# A nanobody against a helical face of a VapC family toxin

The surface covered by this nanobody lay on a VapC family toxin from a type II toxin-antitoxin system of Ignavibacteria. It was mostly helical, mixing nonpolar and charged side chains, and included a short glycine-containing loop. All structures and effects on binding described here came from computation, and none was measured.

Target sequence: MKNKGILIDSDVIIWFLRGKPEVVEKLSILFDSSHLFVSVITITGIFARAKKSEIKIIDDLFTSLGIVEINTKIVKLAGSFINEYRKSSMVEIADDLIAASVKINNLMFFTFNKKHYPMCGNEELL

Starting nanobody: QVQLVETGGGLVQPGGSLRLSCTASGFDFSDSVMTWYRQAPGKQRELVAVIIPIGGIPNYTDSVRGRFTISRDNTKNMVYLQMNSLKPEDTAVYYCNVFLSSSWGQGTQVTVSS

Predicted structure:
């Protein structure tokens, strides 16, 4: 667990920006004990919703996180998830890319939207 | 370097009030997430309140919600914790901090006892 990095999903970041104490405290603990990452997909989603006044705190947070880029291995694996979970109303294309990023990079995954990630097992989910 | 100085603690009876102050320097205060923690004897330090820099609604743990109010003054680089309806279980050393800082002030002792 301590040797694996942790990918942080957008809902966790959103609750942090809203100051939810349980999330702020959890992230503080994780920053102290682990390497934390964010996907470029998540970065896009956060900036799409960000108020102008939030940009600096978001940028500062992202400089404290490792960034997971999307590459060919990730998109190929995400394509297989799209095919496998085509009929699920809870799994969107962005979820497939994030899940593929978790698996290709051998990361743990911190999300409050576990229903969106049926391809992730309990050994990957925090 | 981050520097934090907490003041305003003291001895108060149950049901009383105190206002803690935190003077902060060494970082961009107006764009920082500020926190209050407390540490009771023999316990680990625990977060009690958070305030987001940009006019954000303050947030609290359930144990203090409705009784404590966190606020900030960006012109003075100060964070406050107004504590009302104090209980003996609020007895602790109170610390302010900025998110992710490993630097701590000396804290300020709050003792709630009859």
């Amino acid at each position: 667990m301590k040797n694996k990095g942790i990918l942080i999903d957008s809902d966790v970041i959103i609750w942090f920006l809203r100051g939810k104490p349980e999330v702020v405290e959890k992230l503080s603990i994780l920053f102290d004990s682990s390497h934390l990452f964010v996907s470029v997909i998540t970065i896009t989603g956060i900036f799409a919703r960000a108020k102008k006044s939030e940009i600096k705190i978001i940028d500062d947070l992202f400089t404290s996180l490792g960034i997971v880029e999307i590459n060919t291995k990730i998109v190929k694996l995400a394509g297989s998830f799209i095919n496998e979970y085509r009929k699920s109303s809870m799994v969107e294309i962005a979820d497939d890319l994030i899940a593929a990023s978790v698996k290709i990079n051998n990361l743990m995954f911190f999300t409050f939207n576990k229903k969106h990630y049926p391809m992730c097992g309990n050994e990957e989910l925090l | 370097q981050v520097q934090l100085v907490e003041t305003g603690g003291g001895l108060v009876q149950p049901g009383g009030s105190l206002r803690l102050s935190c003077t902060a320097s060494g970082f961009d205060f107006s764009d920082s997430v500020m926190t209050w923690y407390r540490q009771a004897p023999g316990k680990q330090r625990e977060l009690v309140a958070v305030i987001i820099p940009i006019g954000g609604i303050p947030n609290y743990t359930d144990s203090v919600r409705g009784r404590f109010t966190i606020s900030r003054d960006n012109t003075k680089n100060m964070v406050y914790l107004q504590m009302n309806s104090l209980k003996p279980e609020d007895t602790a050393v109170y610390y302010c901090n900025v998110f992710l800082s490993s630097s701590w002030g000396q804290g300020t002792q709050v003792t709630v006892s009859s």

Residues are numbered sequentially along each chain, not by an antibody scheme. At the start, the nanobody's CDR2 lay across the target's loop around Gly19 and reached target Ser53 and Ile57, while CDR1 met target Lys56. CDR3 covered a patch that included target Phe16, Leu27 and Phe31, and framework residues Leu47 and Thr61 rested against target Pro21. This design was the first running best.

## 1. Asp28Trp, Ile54Asn and Asn59Glu

Asp28 in CDR1 had no lasting target contact. In CDR2, Ile54 touched target Ser53, while Asn59 hydrogen-bonded to the backbone of target Arg18 and lay against Gly19 and Pro21. Predicted affinity decreased sharply, and the complex could not be modelled reliably. Glutamate lacks asparagine's side-chain hydrogen-bond donor, a possible cause, although any of the mutations could have contributed.

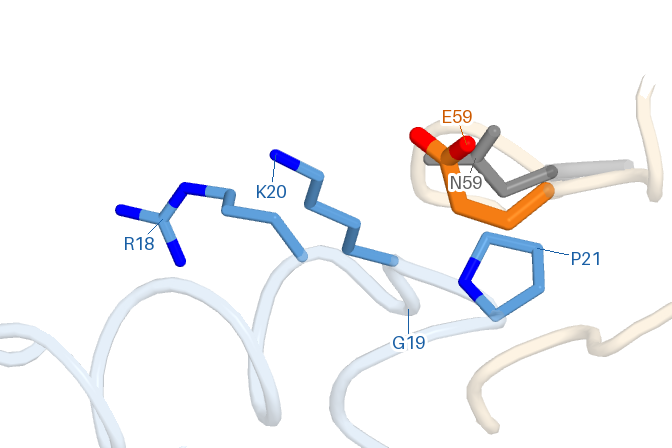
Asn59Glu on the earlier pose beside target Arg18 to Pro21, with the old side chain gray, the new one orange and target residues blue. The close-ups each come from a single predicted structure, whose polar contacts are dashed; the text goes by what most predictions agree on, which may be fewer bonds.

## 2. Ile54Val, Asn59Asp and Phe99Leu

The same CDR2 positions changed together with CDR3's Phe99, which contacted target Phe16, Val24, Leu27, Ser28 and Phe31. The design scored far below the start and had no dependable placement. Losing an amide donor and a broad aromatic surface could each have been costly, but their effects were not separated.

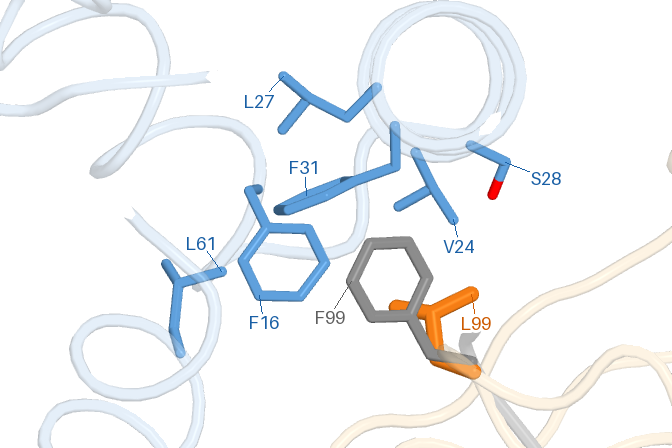
Phe99Leu overlaid on the earlier pose among target Phe16, Leu27 and Phe31.

## 3. Val33Ala

Val33 in CDR1 only grazed target Phe16 and Ile57. With alanine, computed binding went down steeply and the binding geometry became uncertain. Such faint contacts did not explain so large a loss; the branched side chain may have supported neighbouring binder residues.

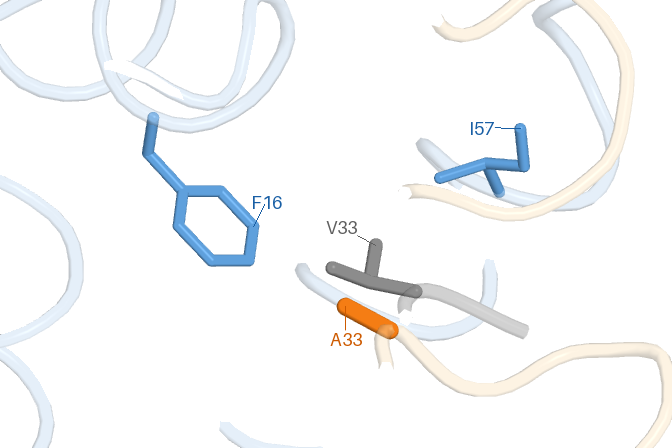
Val33Ala near target Phe16 and Ile57.

## 4. Asp31Tyr and Asn59Ser

Asp31 in CDR1 lay against target Lys56, and binder Asn59 bonded to the backbone of target Arg18. The double mutant was a poorer predicted binder than the start, with no trustworthy model of its interface. Serine may have been too short to reach that backbone, or tyrosine too bulky beside the lysine.

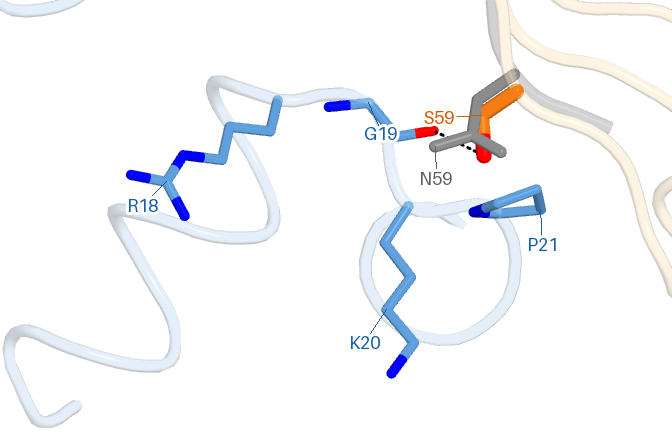
Asn59Ser beside target Arg18, Gly19, Lys20 and Pro21.

## 5. Ile54Val

This mutation trimmed a carbon from the CDR2 side chain touching target Ser53. Predicted affinity increased, and the design became the running best. Val54 contacted both Ser53 and Glu54 of the target, and framework Leu47 gained a backbone hydrogen bond to target Glu25. The smaller residue may have let the nanobody settle a little differently.

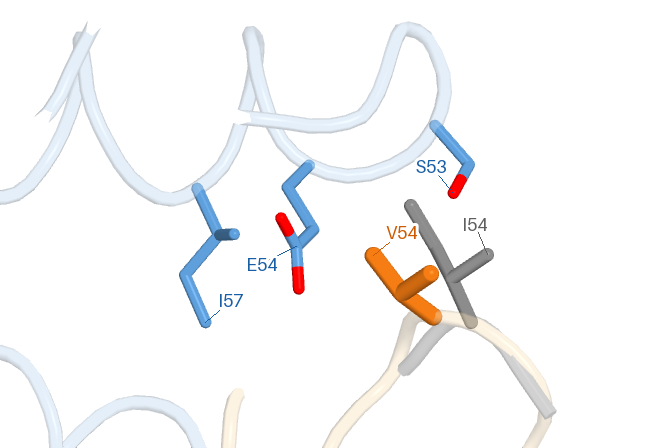
Ile54Val with target Ser53, Glu54 and Ile57.

## 6. Ile52Glu, Val54Ile and Pro58Ala

Within CDR2, Ile52 touched target Leu17 and Gly19, Val54 touched target Ser53 and Glu54, and Pro58 had no stable partner. The design scored far below the running best, and its contacts could not be assigned. A plausible cause was the charge at position 52, since a carboxylate pays heavily for leaving water to meet nonpolar surface, but that mutation was not isolated.

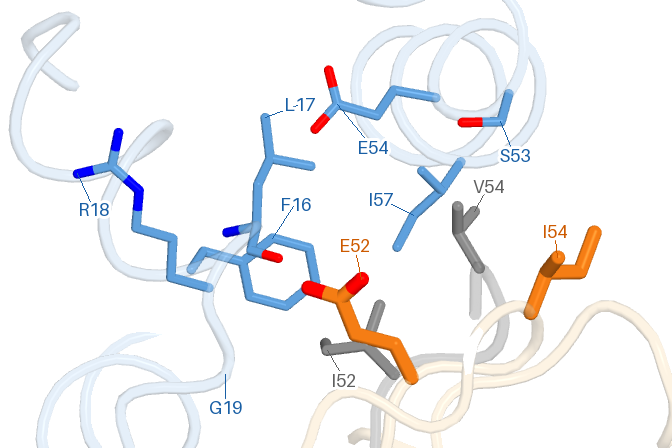
Ile52Glu and Val54Ile on the earlier pose, with target Leu17, Gly19, Ser53 and Glu54.

## 7. Asp31Ser

A small neutral residue replaced the CDR1 aspartate next to target Lys56. Computed binding was essentially unchanged, so design 5 remained the running best. Ser31 still touched the lysine, suggesting that a negative charge there added little.

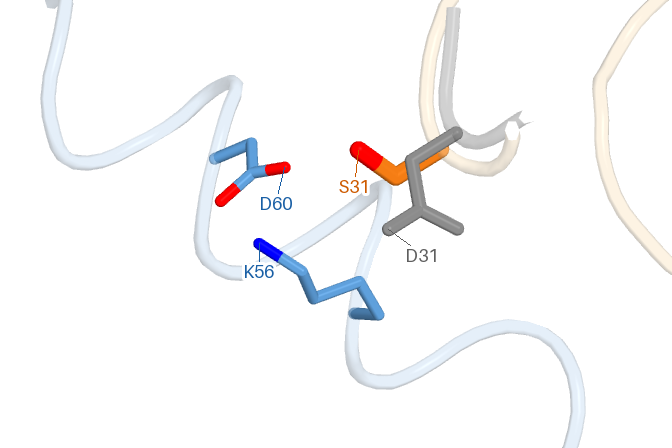
Asp31Ser near target Lys56 and Asp60.

## 8. Val54Ile, Pro58Thr and Leu100Pro

Binder Val54 contacted target Ser53 and Glu54, Pro58 made no persistent contact, and Leu100 in CDR3 leaned on target Phe31. The combination scored above the running best and replaced it.

Ile54 touched only Ser53, Thr58 found no steady partner, and Pro100 kept the Phe31 contact. Binder Ile57 now met target Arg18, while binder Val50 lost target Pro21. Since valine had outscored isoleucine in design 5, the gain probably came from the other mutations, perhaps because removing or adding a proline reshaped a loop.

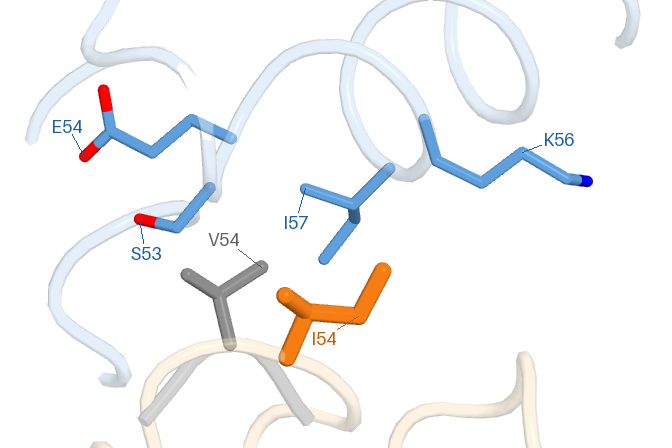
Val54Ile with target Ser53, Glu54, Lys56 and Ile57.

## 9. Val50Ala

Val50, at the beginning of CDR2, sat against target Gly19 and Val24. Shortening it gave a much poorer predicted binder that could not be placed with confidence. Removing its methyl groups probably left a gap where the nanobody covered the target's loop.

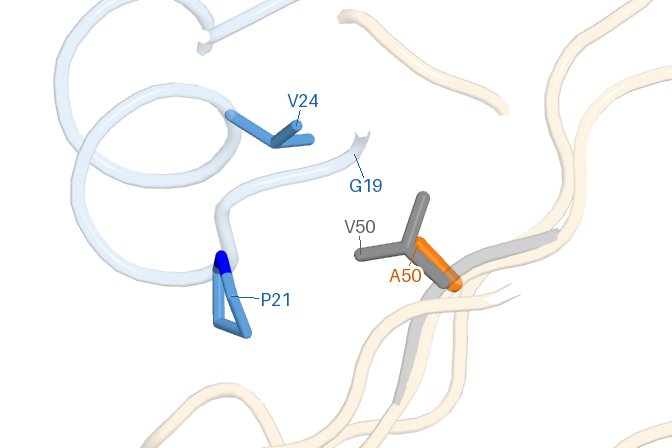
Val50Ala superimposed on the earlier pose near target Gly19, Pro21 and Val24.

## 10. Ile54Tyr and Phe99Ile

Binder Ile54 touched target Ser53, and binder Phe99 lay among target Phe16, Leu27, Ser28 and Phe31. Predicted affinity decreased greatly, leaving no reliable pose. Isoleucine may have filled the nonpolar patch less well than a flat ring, although this design alone could not apportion the loss.

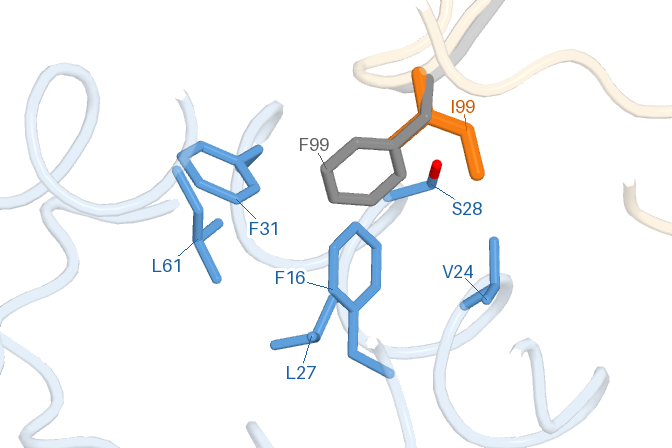
Phe99Ile on the earlier pose among target Phe16, Leu27, Ser28 and Phe31.

## 11. Ile52Met

In the running best, CDR2's Ile52 contacted only target Gly19. Computed binding went up with methionine, which was carried forward. Met52 reached target Phe16 and Leu17 as well as Gly19. Binder Val50 regained target Pro21, while binder Val33 lost target Ile57. The longer, flexible side chain apparently reached nonpolar surface that the branched one had missed.

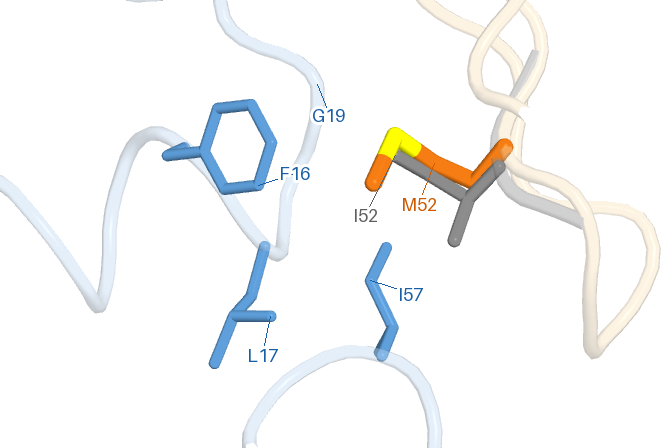
Ile52Met beside target Phe16, Leu17, Gly19 and Ile57.

## 12. Pro53Ile, Ile57Trp and Phe99Gln

In CDR2, Pro53 touched target Ile57, and the binder's own Ile57 touched target Arg18. Binder Phe99 occupied the patch around target Phe16 and Phe31. This design scored far below the running best, with its placement unresolved. A polar amide probably suited that patch poorly, though the bulkier CDR2 residues may also have interfered.

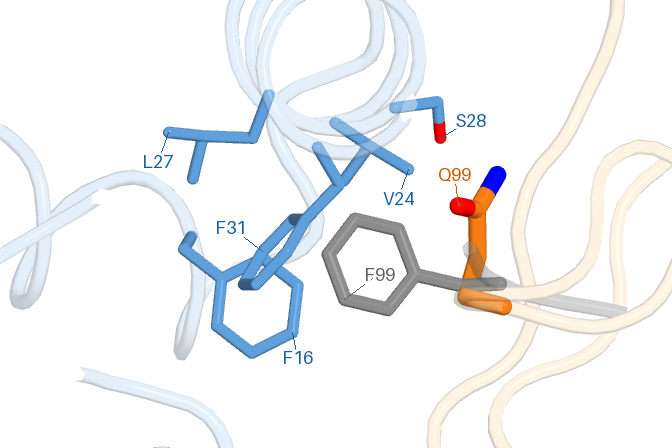
Phe99Gln overlaid on the earlier pose near target Phe16, Val24, Leu27 and Phe31.

## 13. Asp31Ser and Ile54Tyr

By this stage, binder Asp31 formed a salt bridge with target Lys56, and binder Ile54 rested on target Glu54. The double mutant was a better predicted binder and became the running best.

Tyr54 hydrogen-bonded to the backbone of target Leu17 and contacted target Ser53, Glu54 and Ile57. Ser31 stayed against Lys56 without the salt bridge, and binder Phe99 lost target Val24. Because Asp31Ser had been neutral in design 7, tyrosine was the likelier source of the gain, with its ring covering one helix and its hydroxyl presumably reaching another. That also pointed to Phe99Ile as the liability in design 10.

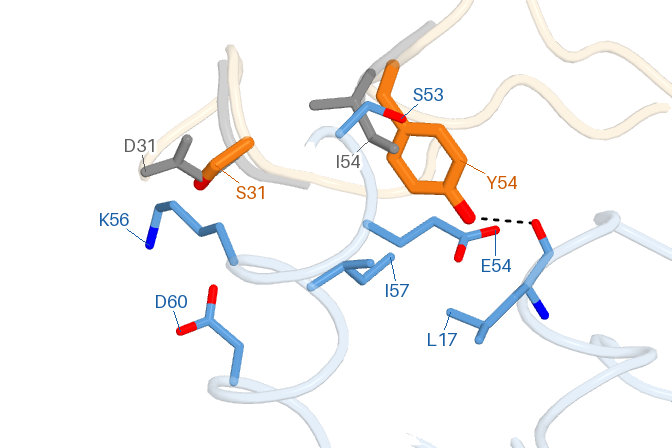
Ile54Tyr and Asp31Ser with target Leu17, Ser53, Glu54, Lys56 and Ile57.

## 14. Gly55Ser

Gly55 in CDR2 had no sustained contact with the target. Predicted affinity decreased with serine, which was not kept. Ser55 merely brushed target Ser53. Binder Met52 gained target Phe16 and binder Tyr54 gained target Lys56, but Ser31 lost that lysine, and the hydrogen bonds from Tyr54 to target Leu17 and from Leu47 to target Glu25 disappeared. Glycine's backbone freedom may have helped position the neighbouring tyrosine.

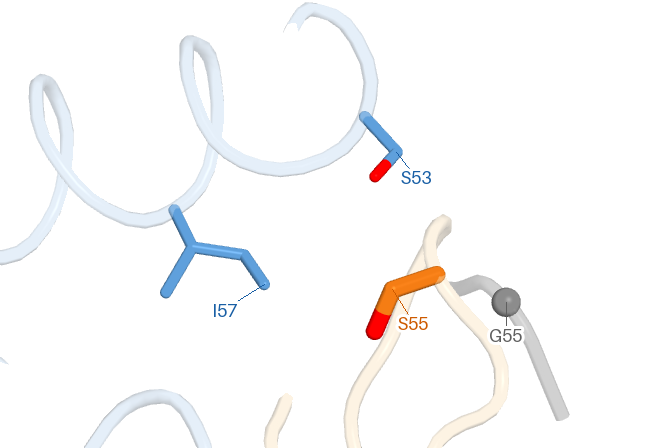
Gly55Ser near target Ser53 and Ile57.

## 15. Asn59Ala

Binder Asn59 still bonded to the backbone of target Arg18 and touched Gly19 and Pro21. Without its amide, computed binding went down sharply. Ala59 retained only Pro21, binder Val50 lost target Gly19 and Pro21, and framework Tyr37 lost target Glu25. The asparagine thus appeared to hold a wider area in place, consistent with the losses in designs carrying glutamate, aspartate or serine there.

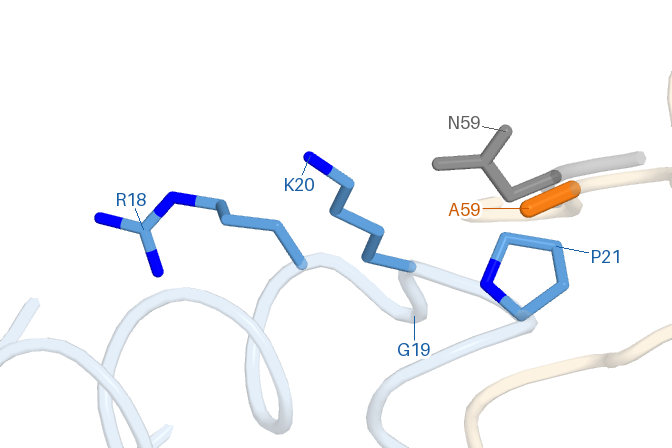
Asn59Ala beside target Arg18, Gly19, Lys20 and Pro21.

## 16. Phe99Leu

Here the only change was to the CDR3 ring contacting target Phe16, Leu27, Ser28 and Phe31. The design scored far below the running best and yielded no dependable complex. Leucine is also hydrophobic, so the patch probably required phenylalanine's size or flat aromatic face as well.

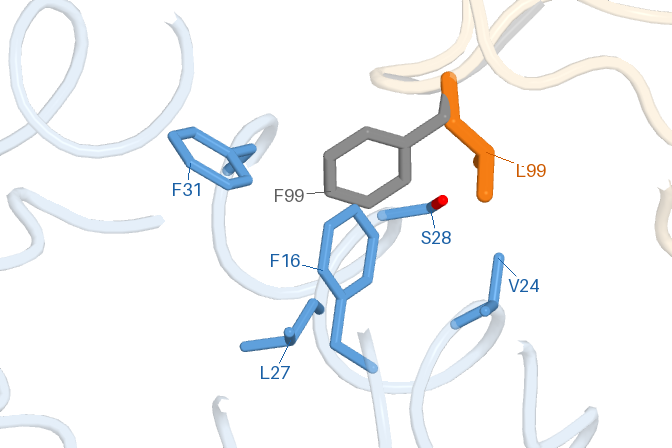
Phe99Leu on the earlier pose with target Phe16, Val24, Leu27, Ser28 and Phe31.

## 17. Phe99Glu

A carboxylate replaced the same ring, beside target Phe16 and Phe31. The result was a much poorer predicted binder. The nanobody adopted a different pose, in which Glu99 touched and hydrogen-bonded to target His35. The nonpolar patch presumably could not accommodate a charge, and the new bond did not compensate for the original fit.

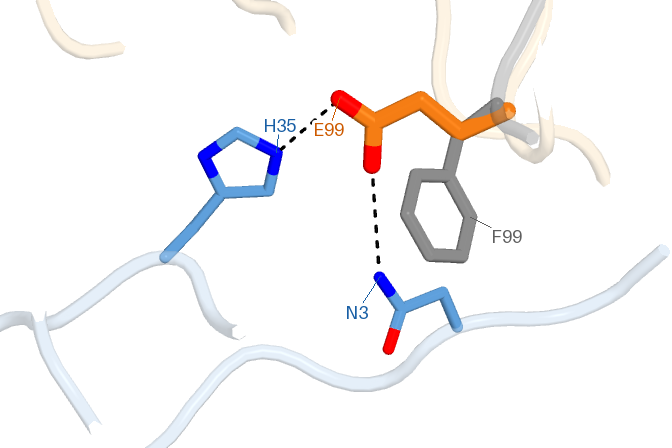
Phe99Glu near target Asn3 and His35, with the old binder laid onto the new pose.

## 18. Tyr54His and Phe99Leu

Binder Tyr54 linked the backbone of target Leu17 to the helix around target Glu54, while binder Phe99 covered the nonpolar patch. Predicted affinity decreased steeply, and no convincing pose emerged. Phe99Leu alone had already caused a large loss, so the effect of the shorter histidine could not be judged.

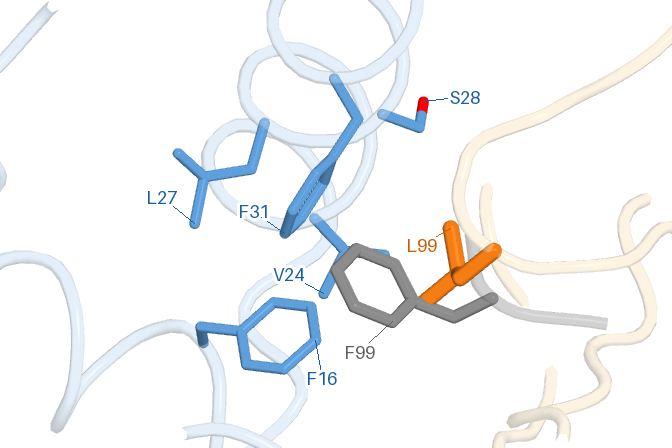
Phe99Leu among target Phe16, Leu27 and Phe31.

## 19. Val50Pro and Ser102Thr

Val50 in CDR2 touched target Gly19, Pro21 and Val24, and Ser102 in CDR3 hydrogen-bonded to target Asp32. Computed binding went down greatly. Pro50 kept valine's partners, but Thr102 made no lasting contact. In the framework, Tyr37 lost target Glu25, and Leu47 lost both target Val24 and its backbone bond to Glu25. Proline may have distorted the strand, or the missing Asp32 bond may have loosened the interface; the two were not tested apart.

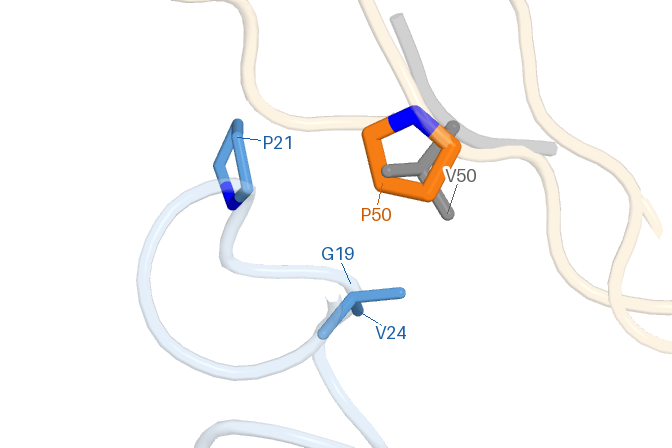
Val50Pro with target Gly19, Pro21 and Val24.

## The final design

Design 13 was the best overall and a far better predicted binder than the start. It carried Asp31Ser, Ile52Met, Ile54Tyr, Pro58Thr and Leu100Pro, and its interface was modelled with confidence.

Final nanobody: QVQLVETGGGLVQPGGSLRLSCTASGFDFSSSVMTWYRQAPGKQRELVAVIMPYGGITNYTDSVRGRFTISRDNTKNMVYLQMNSLKPEDTAVYYCNVFPSSSWGQGTQVTVSS

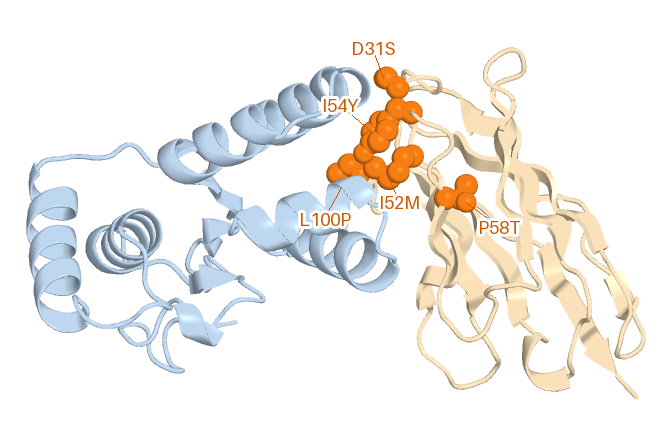
The whole final complex, with the target pale blue, the binder pale orange and side chains that differ from the start as orange spheres.

## What this target wanted from a binder

The predictions favored keeping phenylalanine at binder position 99, against target Phe16, Leu27 and Phe31, and asparagine at 59, bonded to the backbone of target Arg18. Every design that replaced either scored lower. They also favored valine at 50, over the target's loop, and at 33, despite its faint contacts.

Around this core, predicted affinity benefited from longer reach: a flexible, nonpolar methionine at 52 and, most probably, a tyrosine at 54 that bonded to the backbone of target Leu17. Glycine was preferred to serine at 55, while position 31 accepted aspartate or serine. The best model also joined framework Tyr37 and Leu47 to target Glu25, and binder Ser102 to target Asp32, though their individual contributions were not established.

The predictions disfavored aliphatic, polar or charged residues at 99, loss of the amide at 59, and alanine at 33 or 50. Glutamate at 52, proline at 50 and threonine at 102 were also suspect, but only on the evidence of combined mutations.